# Editing a minibinder against a Ruminococcus HTH-like domain

An isoleucine sits near the end of a helix in our target, an HTH-like domain-containing protein from Ruminococcus. Its branched, oily side chain lies right beside an arginine, so a binder meets hydrocarbon and positive charge at almost the same spot.

The target sequence is: MKGAIFMKQIFVLTYNYTNKKLAQMAIACVIRCRSTHGKQLRVRDIIEMNRPGLYQQLSRGDKCRVGRAVSKLYNQGMLPHLTKGKKKGSTNTYFC

The starting design is a 64-residue minibinder: SEEEIEAARKEAKEILEMAKNSKFGEDPDDTPRDNAIFIIAKKYKEGKLSLDQARLVLDIVEAQ

Every structure and binding outcome here is computed, not measured.

In the starting model, the binder's third helix surrounds that isoleucine, target I31, with L51, R55 and L58, while binder D59 and E62 form salt bridges with target R32. The binder's second helix lays I37, F38 and A41 against target I27. Each candidate edits the running best, which at first is this starting design.

## 1. K42→S + A54→Y

Binder K42, in the second helix, only grazes target M78, and A54, in the third, only grazes target I31. The predicted effect on affinity is strongly detrimental.

The model finds no reliable placement for this binder, so there are no new contacts to read. Tyrosine may be too large for the space around alanine, but the edits cannot be judged separately. Neither is kept.

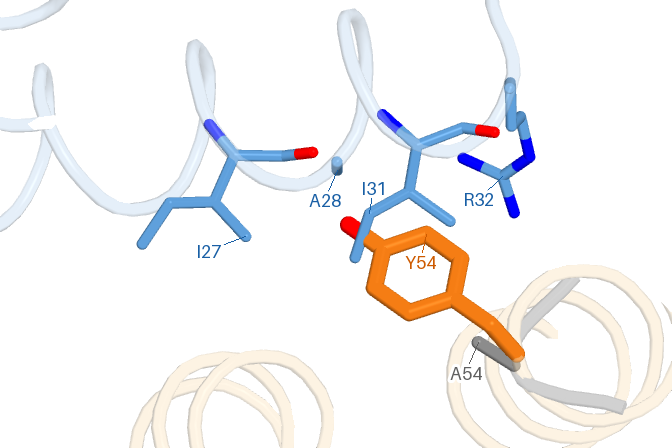
A54→Y laid onto the earlier pose, with the old side chain gray, the new one orange and target I27, A28, I31 and R32 blue. Here and below, any dashes link polar atoms that lie close in one sampled model; the text goes by what most predictions agree on, which may be fewer bonds.

## 2. P28→E + K42→Y

Binder P28 lies in a loop with no lasting target contact, and K42 skims target M78. With this pair, binding is predicted to improve, and the candidate becomes the running best.

E28 stays out of the interface. Y42 rests against target F6, Q9, I10 and L13 and hydrogen-bonds to Q9. Binder M18 and I39 also reach target F6, and F38 reaches target T14. An aromatic ring with a polar tip plausibly suits this mostly oily patch, although a contribution from the loop edit cannot be excluded.

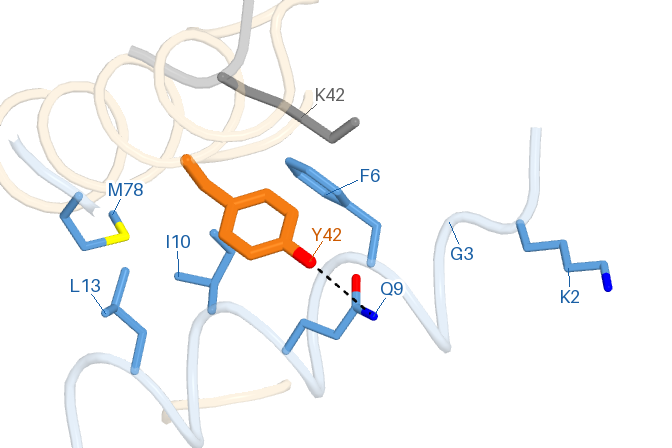
K42→Y with target F6, Q9, I10, L13 and M78.

## 3. D29→G + I37→L

In the binder's loop, D29 brushes target K21, while I37, in the second helix, sits against target Q24 and I27. The modelled outcome for target engagement is a loss, and both edits are dropped.

G29 still brushes target K21. L37 keeps target Q24 but loses I27, and binder I39 loses a contact with target M7. Leucine branches farther from the backbone than isoleucine and may fit less snugly, or glycine may loosen the loop.

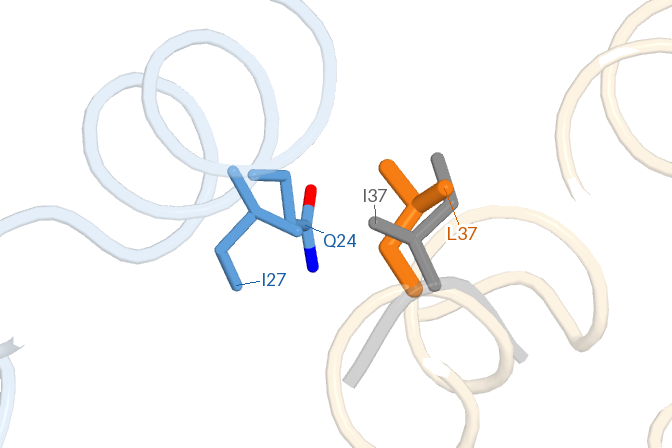
I37→L beside target Q24 and I27.

## 4. Y44→M

Binder Y44, late in the second helix, leans on target P80 and H81 and hydrogen-bonds to the histidine. The predicted call is that this edit enhances binding, so it joins the running best.

M44 touches target I31 and P80, and binder K45 gains a hydrogen bond to the backbone of target Q76. Binder M18 and I39 let go of target F6, and F38 of target T14. A flexible, nonpolar side chain reaching the isoleucine seems to be worth these losses and the tyrosine's hydrogen bond.

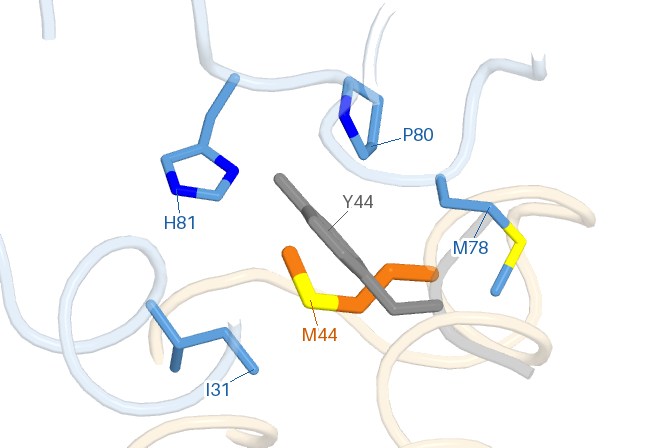
Y44→M among target I31, M78, P80 and H81.

## 5. E26→V + L58→F

Binder E26 is a loop residue without a steady partner, whereas L58, in the third helix, nestles against target A28, I31 and R32. This variant is predicted to perform far worse than the running best and is set aside.

No dependable bound structure emerges. A rigid phenyl ring may not fit where leucine does, though this pair alone cannot assign the blame.

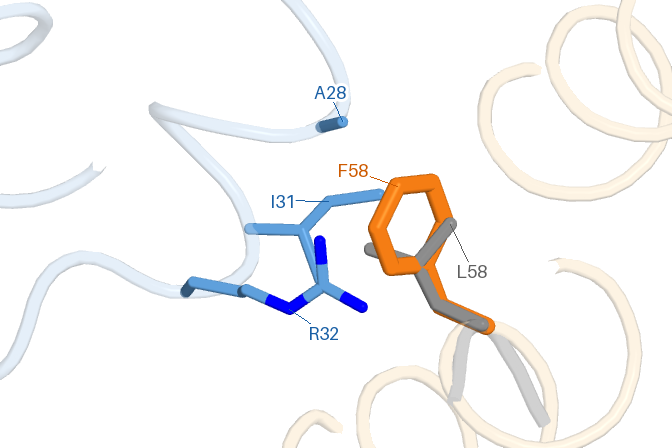
L58→F laid onto the earlier pose, with target A28, I31 and R32.

## 6. L51→A + R55→Y

In the binder's third helix, L51 contacts target I31 and H81. Binder R55 lies along target I31, hydrogen-bonds to the backbone of I31 and C33, and sits near the like charge of target R34. The computed effect on binding is strongly negative, and the running best stands.

A51 keeps only target H81, while Y55 moves onto target R32 and R34. New contacts elsewhere, including a salt bridge from binder D52 to target R34, do not compensate, and binder K45 loses its backbone hydrogen bond. Both edited positions have left target I31, a likely cause of the drop.

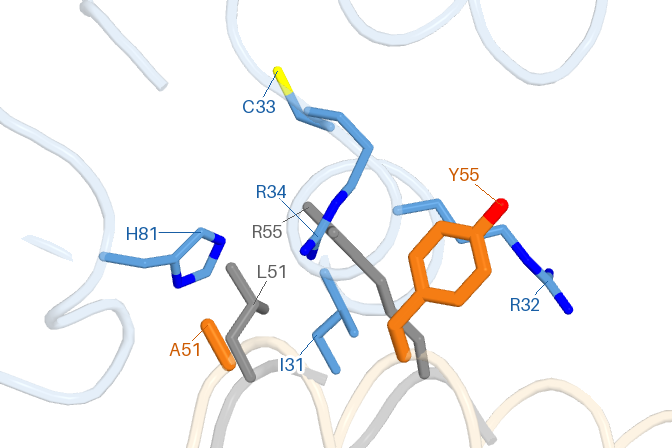
L51→A + R55→Y with target I31, R32, C33, R34 and H81.

## 7. L58→Y

Binder L58, which meets target A28, I31 and R32, now changes alone. The expected effect on affinity is severely detrimental, so leucine stays.

Y58 retains target A28 and R32 but loses I31, and the salt bridge from binder E62 to target R32 breaks. Some contacts form elsewhere, with target F6, M7 and T14. Here the loss belongs to a single edit, and it suggests that a large ring cannot settle into leucine's place.

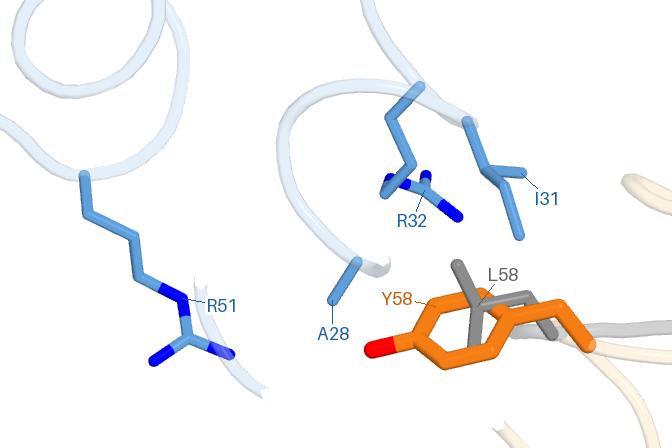
L58→Y with target A28, I31, R32 and R51.

## 8. L51→S + E62→W

Binder L51 touches target I31 and H81, and E62, farther along the third helix, pairs with target R32. Binding is predicted to worsen sharply with these edits, and neither is kept.

The complex cannot be modelled with confidence. Serine gives up oily surface, and tryptophan replaces a complementary charge with bulk. Either change could be responsible.

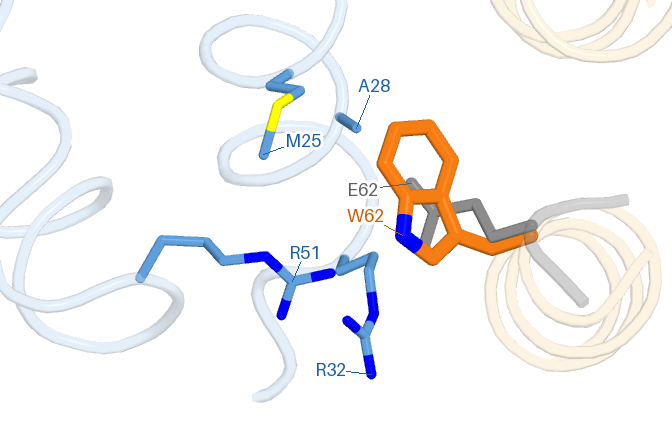
E62→W near target M25, A28, R32 and R51.

## 9. E26→A

Binder E26, in the loop, has no persistent contact with the target. The modelled outcome for engagement is essentially no change, and the running best keeps its glutamate.

A26 finds no partner either. The glutamate appears dispensable, which points suspicion in candidate 5 toward L58→F, although valine is not tested alone.

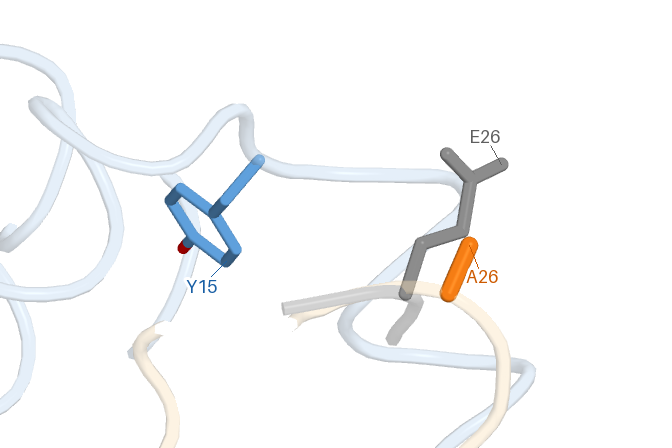
E26→A with target Y15.

## 10. A54→E + L58→Q

Binder A54 just reaches target I31, and L58 covers target A28, I31 and R32. The predicted call is greatly reduced binding, so the pair is discarded.

There is no trustworthy pose to inspect. Both edits put polar groups beside the target's isoleucine, where they would probably shed water without gaining hydrogen bonds in return.

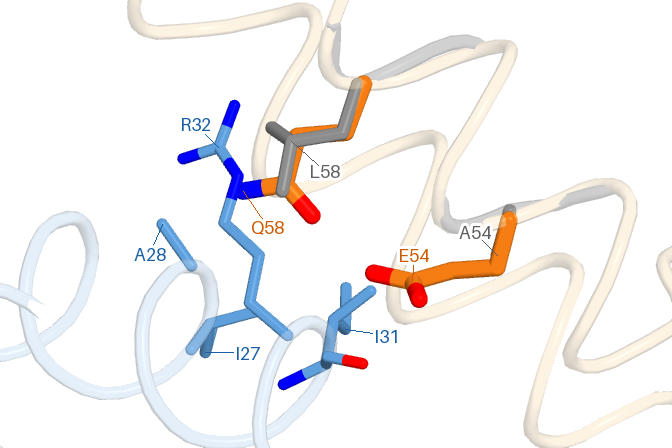
A54→E + L58→Q laid onto the earlier pose, with target I27, A28, I31 and R32.

## 11. R55→E

Binder R55 rests on target I31 and hydrogen-bonds to the backbone of I31 and C33, close to the target's positive R34. The variant is expected to perform on par with the running best and is not adopted.

E55 contacts target R32 and forms a salt bridge with R34. Binder F38, A41 and L51 add contacts with target Y15, M78 and R34, respectively. Turning repulsion into attraction may roughly repay the lost backbone bonds.

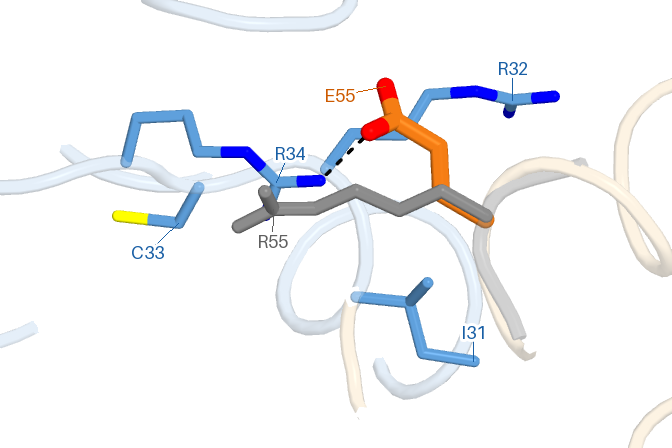
R55→E with target I31, R32, C33 and R34.

## 12. E26→Y + F38→K

Binder E26 has no regular partner, while F38, in the second helix, spreads across target F11, K20, A23, Q24 and I27. The predicted effect on binding is heavily negative, and both edits are rejected.

The model cannot place the binder convincingly. Lysine is the likelier culprit, since it removes a broad ring and brings positive charge near target K20, but the loop tyrosine is not cleared.

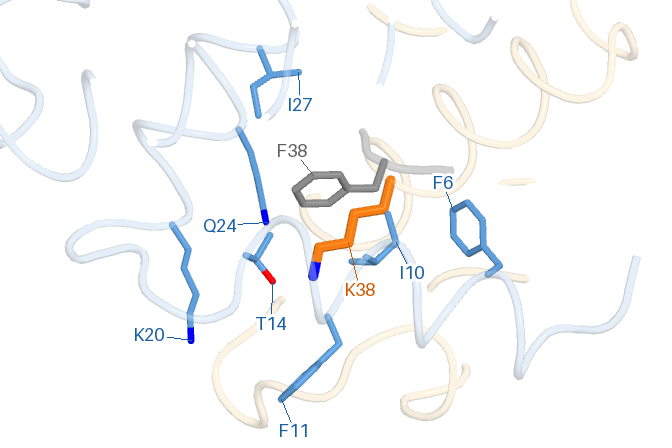
F38→K among target F11, T14, K20, Q24 and I27.

## 13. I39→S + R55→K

In the running best, second-helix I39 makes no steady target contact, and R55 holds target I31 and the backbone of C33. No appreciable effect on affinity is expected, so the running best is unchanged.

S39 remains unengaged. K55 lies against target I31 without arginine's hydrogen bonds, while binder N35 gains a hydrogen bond to target K20 and M44 reaches target H81. Lysine's long chain may preserve enough packing, with the new contacts making up the rest.

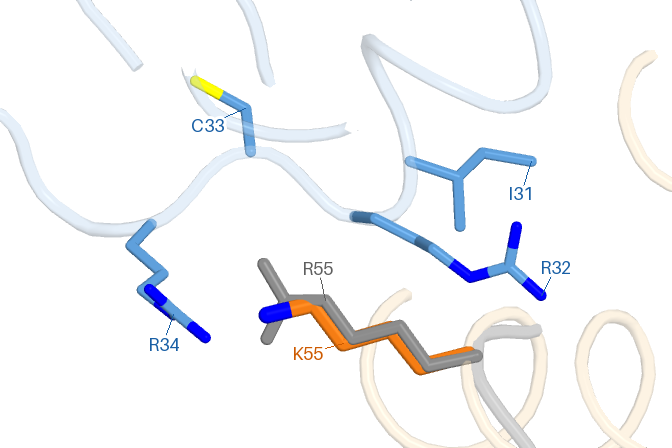
R55→K beside target I31, R32, C33 and R34.

## 14. R55→A

This edit trims binder R55, with its contacts to target I31 and C33, to a methyl group. Binding is predicted to worsen, and arginine stays.

A55 scarcely reaches target I31 and R34, and binder D30 loses its salt bridge to target K20. Alongside the glutamate and lysine results, this suggests that the position needs a flexible side chain long enough to engage the target, whatever its charge.

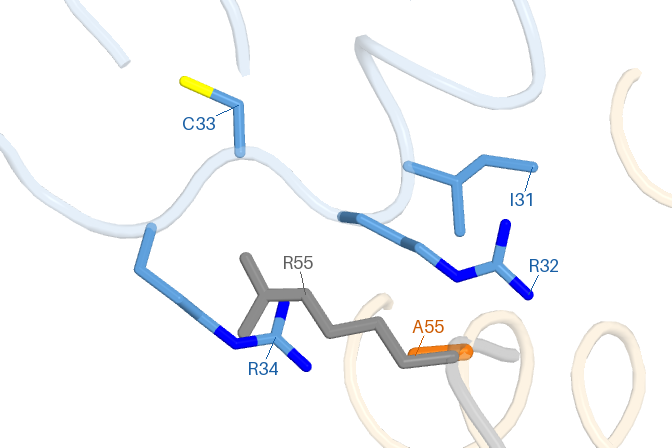
R55→A with target I31, R32, C33 and R34.

## 15. I37→A + K45→A

In the binder's second helix, I37 touches target Q24 and I27, while K45 lies over target G77 and M78 and hydrogen-bonds to the backbone of Q76. The computed outcome for engagement is a large loss, and neither edit carries forward.

No credible bound arrangement appears. Shortening both side chains probably removes support at separate points along the helix, though their shares are unknown.

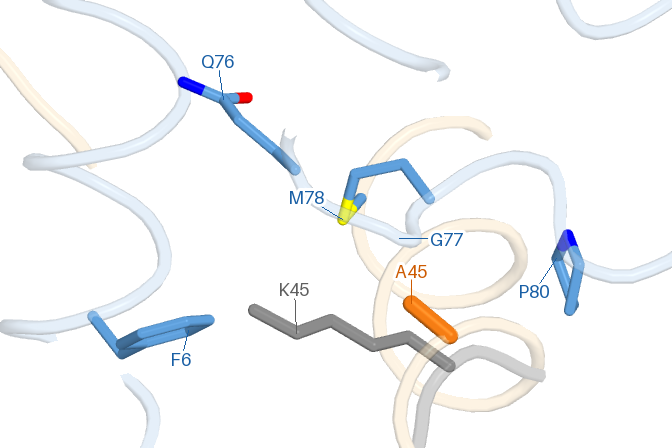
K45→A laid onto the earlier pose, with target Q76, G77, M78 and P80.

## 16. P32→V + D34→Q

Early in the binder's second helix, P32 has no stable target contact, and D34 forms a salt bridge with target K21. The predicted call is enhanced binding, making this the running best.

V32 stays off the target, and Q34 settles against target Q24. Binder M18, F24 and F38 gain contacts with target F6, I10 and T14, respectively, while D30 and F38 release target K20. Added packing may outweigh the lost salt bridges, and removing proline may let the helix adjust, but neither edit can claim the credit alone.

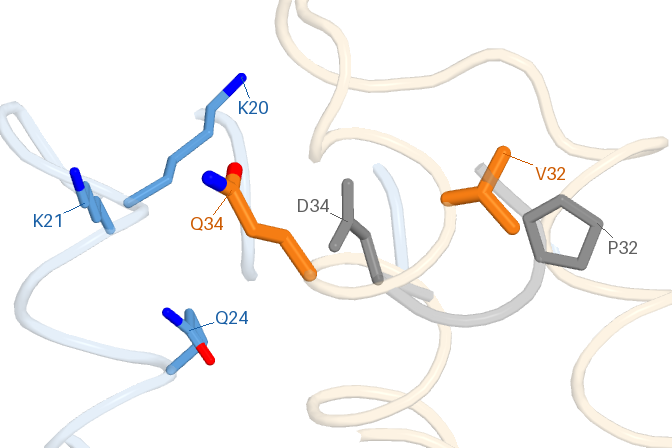
P32→V + D34→Q with target K20, K21 and Q24.

## What this target wants from a binder

The overall best is candidate 16, which carries P28→E + P32→V + D34→Q + K42→Y + Y44→M. It is predicted to bind far better than the starting design, with a confidently modelled interface.

Its sequence is: SEEEIEAARKEAKEILEMAKNSKFGEDEDDTVRQNAIFIIAYKMKEGKLSLDQARLVLDIVEAQ

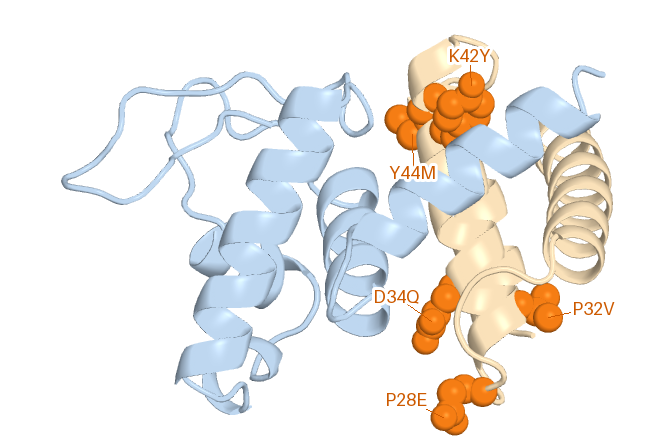
The final complex, with the target pale blue, the binder pale orange and side chains that differ from the start as orange spheres.

The predictions favor nonpolar side chains of moderate size around target I31: leucine at binder positions 51 and 58, and methionine at 44. The evidence is cleanest at 44 and 58, each edited alone. Alanine is the safest choice at 54, though its replacements appear only in pairs.

Along the binder's second helix, the models favor isoleucine at 37 and phenylalanine at 38 against target Q24 and I27, tyrosine at 42 against target F6, Q9 and I10, and lysine at 45 reaching the backbone of target Q76. Glutamine at binder position 34 also belongs to the best combination. All of these preferences rest on paired edits.

Near the target's arginines, the best design keeps binder D59 and E62 paired with target R32, while binder position 55 accepts arginine, lysine or glutamate about equally. The predictions argue against aromatic rings at 58, polar groups at 51, 54 or 58, a positive charge at 38, and cutting interface side chains such as 37, 45, 51 and 55 down to alanine.